A nanobody against a stress-induced morphogen

The target is the stress-induced morphogen from Pseudomonadota.

Target sequence: MNINQARITRFESDLRSAFQVGHLHIEDESHLHAGHAGAASGGGHFKLTIVAPEFEGMTKVARHRAIYAALNSHFPDAIHALTILAYTPSESTH

Starting nanobody, numbered sequentially along its chain: QVQLVETGGGLVQPGGSLRLSCTASGFTVSDYEMNWVRQAPGKGLEWLSSISAGSGTTTYADSVKGRFTISRDNAKNTLYLQMNSLQPDDTAVYFCARDDDDDGDGATIYWGQGTQVTVSS

Every structure and outcome here comes from a computer model's assessment of the interface, and none has been measured.

We begin with Gly106Glu, in the binder's CDR3 loop, and this mutant ranks far better than the start. The starting nanobody cannot be placed reliably on the target, whereas now Glu106 forms a salt bridge with the target's Lys47 and rests against its strand residues Thr83 and Leu85. Trading a flexible glycine for a side chain that offers both charge and packing plausibly anchors the loop. We carry Glu106 forward.

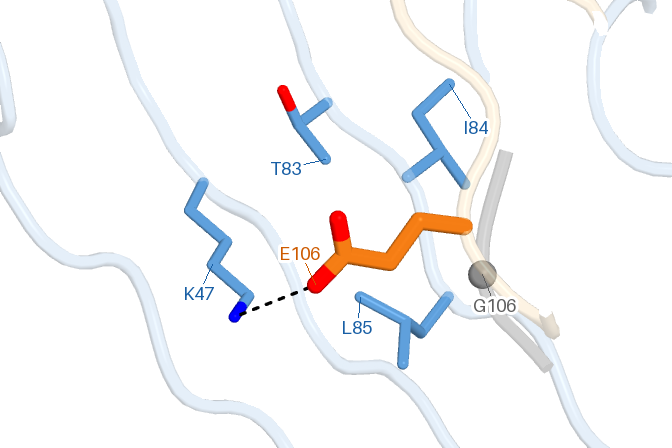
Gly106Glu is shown with the old residue in gray, the new side chain in orange, and target residues Lys47, Thr83, Ile84 and Leu85 in blue. Throughout, dashed lines are the polar contacts of just the one model drawn; a bond that most other predictions lack is treated as absent in the text.

Further along CDR3, Ile109Trp underperforms in silico. The backbone hydrogen bond to the target's Leu82 survives, but tryptophan loses the contact that isoleucine makes with Tyr68 on a target helix. The binder's framework residue Trp47 comes away from that tyrosine too, which suggests that the indole ring is too bulky here. Isoleucine stays.

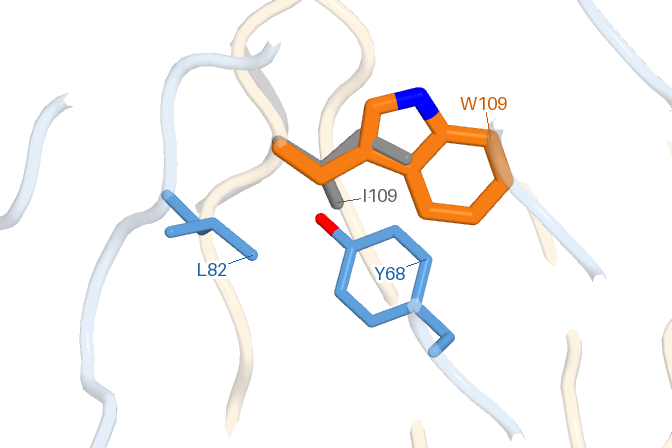
Ile109Trp is shown with the target's Tyr68 and Leu82.

Now pair Gly56Asp in CDR2 with Ile109Met in CDR3, and the mutant is predicted to bind more tightly. Position 56 has no lasting contact with the target before or after. Methionine, like isoleucine, lies against the target's Tyr68 and pairs its backbone with Leu82, while the binder's Gln39 gains a hydrogen bond to the backbone of target Asn72. A flexible, unbranched side chain may help the framework settle, although we cannot separate the two substitutions. Both join the best design so far.

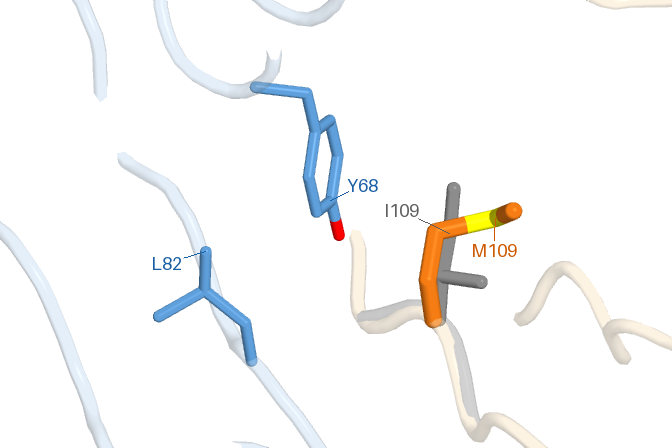
Ile109Met appears beside target residues Tyr68 and Leu82.

Asp100Thr, in CDR3, is predicted to destabilize the complex severely. Neither residue holds a contact with the target, yet the binder's Asp101 loses its salt bridge to target Lys60, and the binder's Leu45 leaves target Tyr68. The effect seems indirect, perhaps because the aspartate supports the shape of the loop. We keep Asp100.

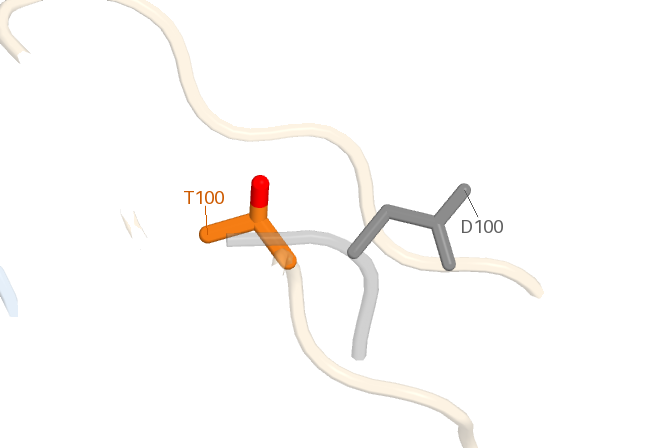
Asp100Thr is shown with no target residue near enough to draw.

The CDR3 mutant Thr108Val ranks far worse than the best design so far. The binder's threonine both touches the target's Thr83 and hydrogen bonds to it, and with valine the model finds no dependable binding arrangement. Valine has nearly the same shape, with a methyl in place of the hydroxyl, so the hydroxyl is probably what matters. Thr108 is retained.

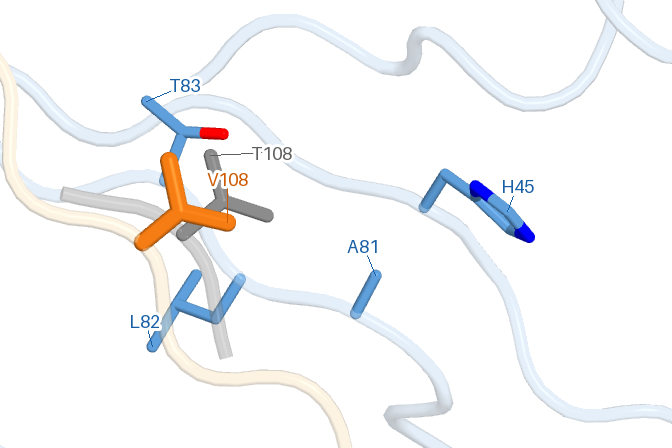
Thr108Val is drawn with the target's His45, Ala81, Leu82 and Thr83.

Back at position 106, the Glu106Ile mutant is predicted to bind more weakly. Isoleucine still meets the target's Leu85, but it gives up the salt bridge with Lys47 and the packing against Thr83. A branched hydrocarbon apparently does only part of the job of the longer, charged glutamate, which remains in place.

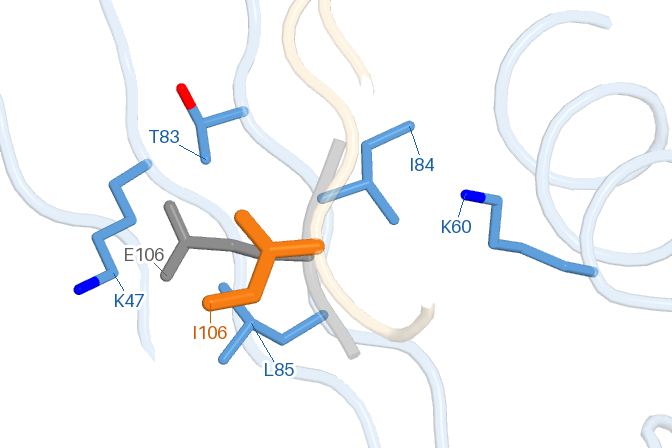
Glu106Ile is shown among target residues Lys47, Lys60, Thr83, Ile84 and Leu85.

Next come four CDR3 substitutions together, Asp101Ile, Glu106Arg, Ala107Arg and Tyr110Phe, and the combination ranks worse. Ile101 cannot make the salt bridge to the target's Lys60. Arg106 preserves the packing with Thr83 and Leu85 but brings a positive charge close to target Lys47. Phe110 keeps target Ala81 while losing His45, and the binder's Trp47 loses target Tyr68.

There are gains as well. Arg107 retains the backbone bond to target Ile84 and reaches His64, the binder's Asp105 takes up a salt bridge with Lys60, and its Trp111 hydrogen bonds to Tyr68. Repulsion and lost packing may outweigh these, but no single substitution can be blamed, and we keep none.

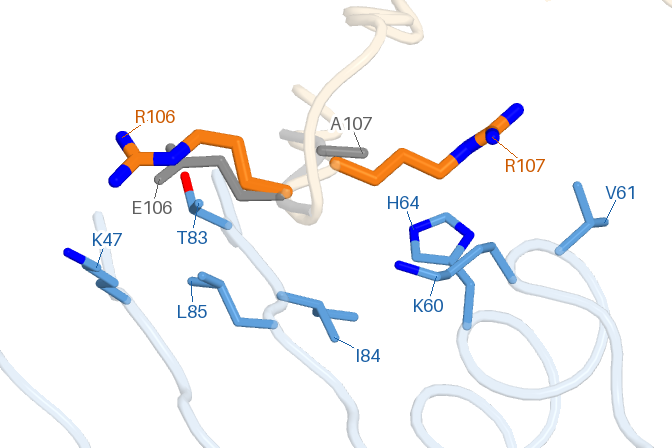
Glu106Arg and Ala107Arg appear with the target's Lys47, Lys60, Val61, His64, Thr83, Ile84 and Leu85.

Tyr110Leu, at the end of CDR3, is predicted to destabilize the complex. Tyrosine lies against the target's His45 and Ala81. Leucine meets His80 instead, and the backbone of the binder's Val2 loses its hydrogen bond to that histidine. A long, flat aromatic side chain seems to suit this surface better, so tyrosine stays.

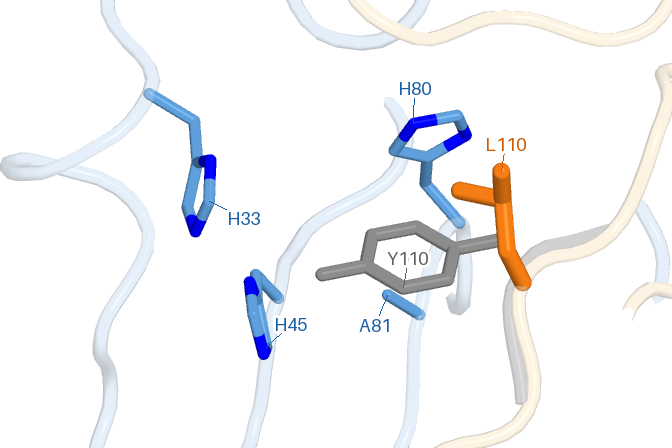
Tyr110Leu is shown with target residues His33, His45, His80 and Ala81.

At the same position, Tyr110Ile underperforms in silico. Isoleucine only grazes the target's His80 and Ala81, and the binder's Val2 and Trp111 both lose backbone hydrogen bonds to His80. Hydrophobicity alone appears insufficient here, and tyrosine may also help align the nearby framework. The best design so far is unchanged.

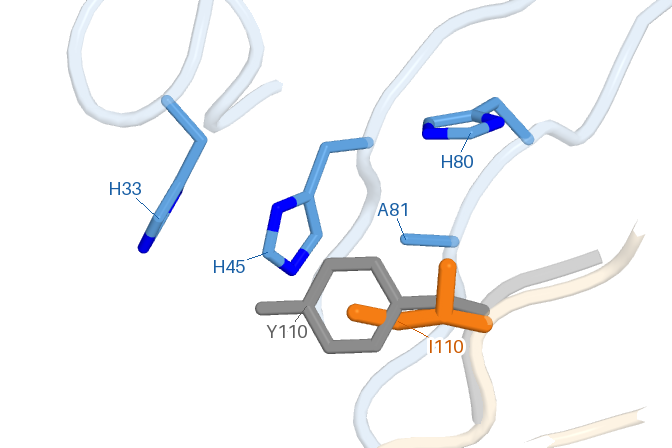
Tyr110Ile is drawn beside the target's His33, His45, His80 and Ala81.

With Ala107Thr and Met109Ile together in CDR3, the nanobody is predicted to bind more weakly. Thr107 keeps alanine's backbone bond to target Ile84, and adds a hydrogen bond to Lys60 and contact with His64. Ile109 engages the target's Tyr68 and Leu82 just as methionine does. These contacts do not explain the decline, and neither substitution goes forward.

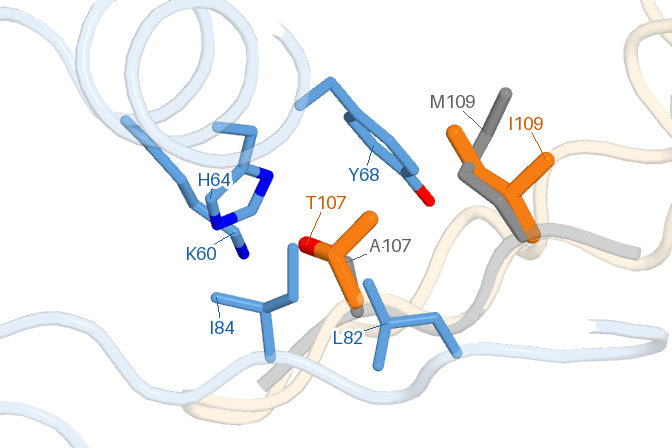
Ala107Thr and Met109Ile are shown with target residues Lys60, His64, Tyr68, Leu82 and Ile84.

Between those two positions, Thr108Gln is predicted to destabilize the complex greatly. Where threonine gives a hydrogen bond and close contact with the target's Thr83, glutamine leaves the nanobody without a reliable docking position. Glutamine can hydrogen bond but is longer. Taken with valine, this suggests that the site needs both a compact shape and a precisely placed polar group. We stay with threonine.

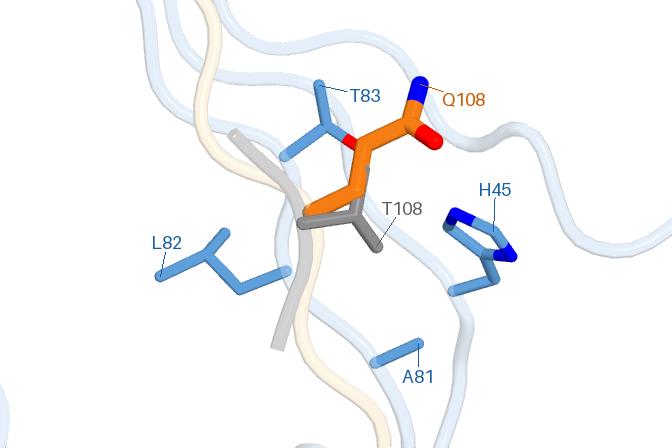
Thr108Gln is overlaid on the earlier design's pose, with the target's His45, Ala81, Leu82 and Thr83.

The next mutant combines Asp99Asn, Asp102Glu, Asp103Ser and Gly104Pro in CDR3, and it outperforms the best design so far in silico. Position 99 has no persistent target contact either way, and position 102 loses a faint one with the target's Lys60. Ser103 gains a backbone hydrogen bond to that lysine, which Pro104, like glycine before it, merely brushes. Proline may stiffen the loop, and removing two negative charges may ease repulsion within it, but the credit belongs to the group. All four are carried forward.

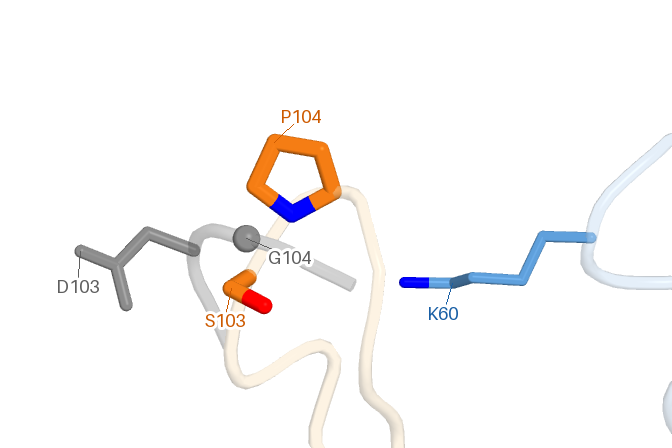
Gly104Pro and Asp103Ser appear with the target's Lys60.

On this new background, Ala107Thr alone ranks worse. Threonine again keeps the backbone bond to target Ile84, hydrogen bonds to Lys60 and touches His64. Meanwhile the backbones of the binder's Ser103 and Glu106 lose their hydrogen bonds to Lys60, and that of Pro104 gains one. Threonine may be drawing the lysine out of a more favorable arrangement, so an added contact need not be a net gain. Alanine stays.

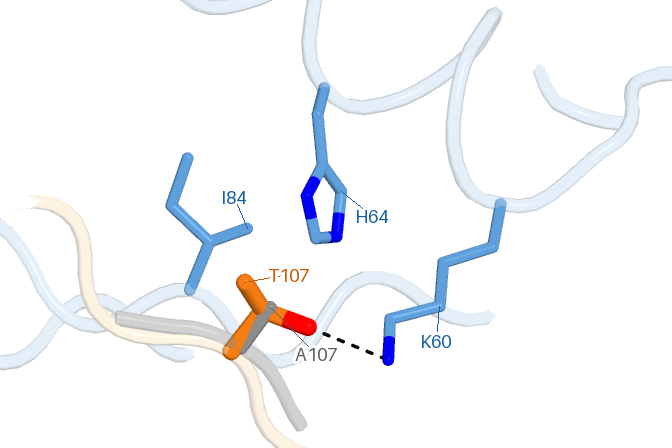
Ala107Thr is shown with target residues Lys60, His64 and Ile84.

Ser103Tyr, in CDR3, leaves the ranking essentially unchanged. The hydrogen bond to the target's Lys60 comes from the backbone and persists, which may be why a much larger side chain is tolerated. The binder's Gln1 picks up a contact with target His36, to no evident benefit. We keep serine.

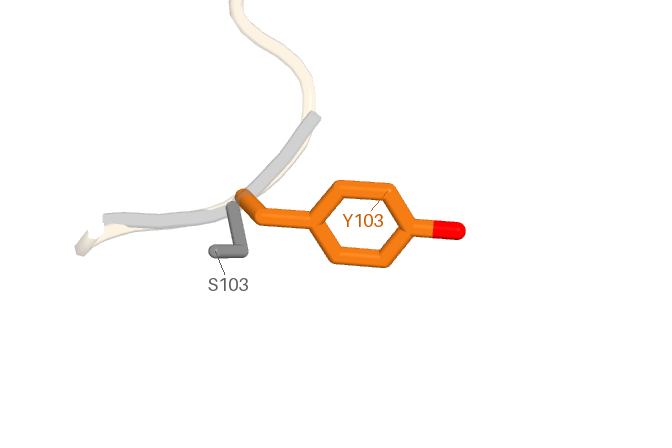
Ser103Tyr is drawn alone, with no target residue close enough to include.

Combining Glu106Leu with Tyr110Glu in CDR3 gives a mutant predicted to bind far more weakly. In the best design so far, Glu106 lies against the target's Thr83 and Leu85 and bonds to Lys60 through its backbone, with the Lys47 salt bridge no longer evident. Tyr110 covers target His45 and Ala81. With both replaced, the model cannot settle on a placement. Disturbing two packing sites at once is a likely cause, though their shares are unknown, and both substitutions are dropped.

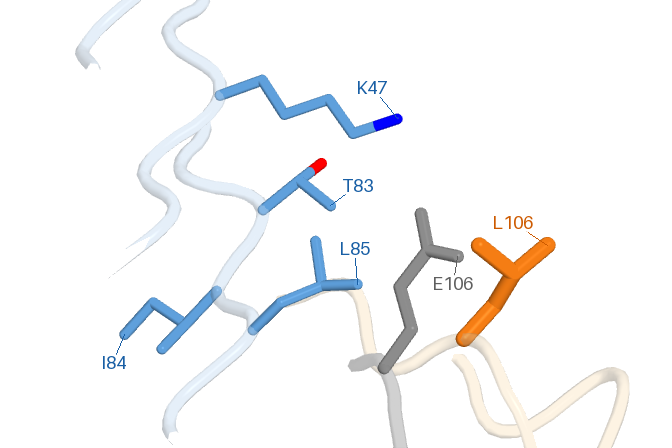
Glu106Leu is superimposed on the earlier design's pose, beside the target's Lys47, Thr83, Ile84 and Leu85.

Asp105Tyr, in the middle of CDR3, is predicted to stabilize the complex. Aspartate touches only the target's Tyr87. Tyrosine packs against both Tyr87 and Glu91, and its backbone hydrogen bonds to target His64 and to the backbone of Ala86. This appears to lengthen the pairing between CDR3 and the target strand, and removing a negative charge near Glu91 may also help. Tyr105 enters the best design so far.

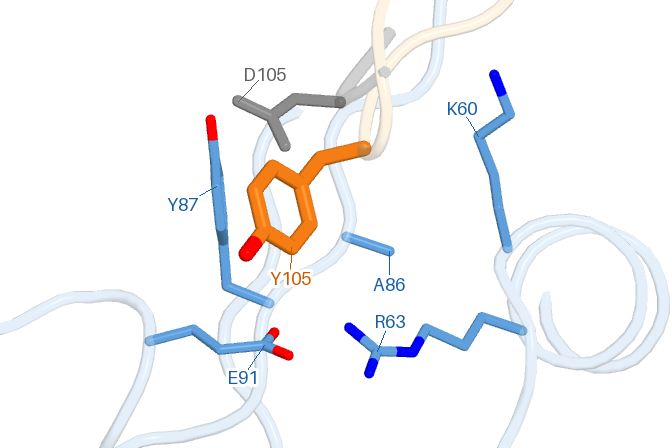
Asp105Tyr is shown with target residues Lys60, Arg63, Ala86, Tyr87 and Glu91.

At that same position, Tyr105Val performs about equally well in silico. Valine keeps the backbone bond to the target's His64 and the contact with Tyr87, while losing those with Ala86 and Glu91. That tempers our reading of tyrosine: the ring and the extra strand pairing seem dispensable, and what counts may be an uncharged side chain against Tyr87 together with the bond to His64. Tyrosine is retained.

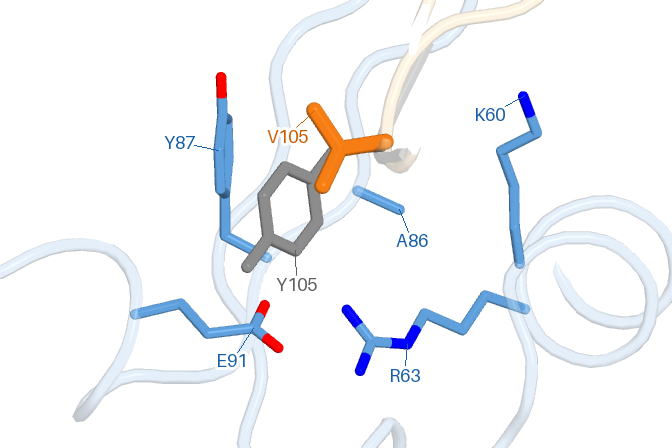
Tyr105Val appears with the target's Lys60, Arg63, Ala86, Tyr87 and Glu91.

The best design overall carries Gly56Asp, Asp99Asn, Asp102Glu, Asp103Ser, Gly104Pro, Asp105Tyr, Gly106Glu and Ile109Met. It ranks far better than the start, and its interface is predicted with confidence.

Final sequence: QVQLVETGGGLVQPGGSLRLSCTASGFTVSDYEMNWVRQAPGKGLEWLSSISAGSDTTTYADSVKGRFTISRDNAKNTLYLQMNSLQPDDTAVYFCARNDDESPYEATMYWGQGTQVTVSS

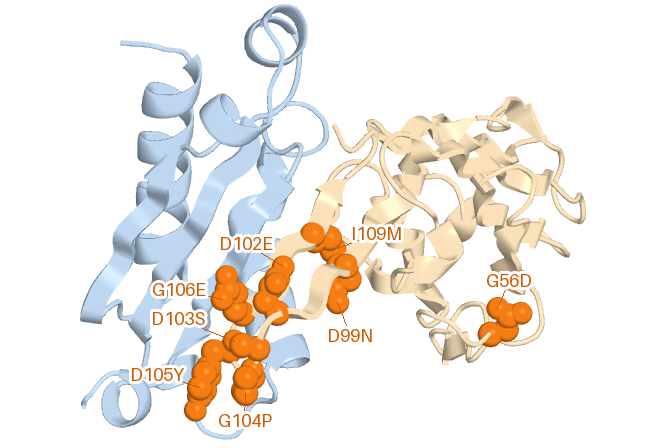
The whole final complex is shown with the target in pale blue, the binder in pale orange, and the side chains that differ from the start as orange spheres.

So what does this target want from a binder? The predictions favor a CDR3 that runs alongside the target's strand, with binder residues 105, 107, 109 and the adjoining Trp111 pairing backbone to backbone with Ala86, Ile84, Leu82 and His80. The framework supplies a second, largely hydrophobic surface, where Leu45, Trp47 and Trp111 gather around the target's Tyr68 and Phe95 meets its Pro76, although those binder residues are never varied here.

Along CDR3, the predictions favor an uncharged packing residue such as tyrosine or valine at 105, glutamate at 106, a small alanine at 107, threonine at 108 and tyrosine at 110. Methionine is the choice at 109, though it is never tested alone and keeps only its backbone bond in the final complex. Earlier in the loop, they favor keeping Asp100, apparently for structural support, and engaging the target's Lys60 through the charge of Asp101 and the backbones of residues 103 and 106.

They argue against tryptophan at 109, aliphatic residues at 106 or 110, threonine at 107 and, less certainly, a positive charge beside the target's Lys47. Above all, they discourage replacing Asp100 or Thr108, where even a modest change of side chain carries a large predicted cost.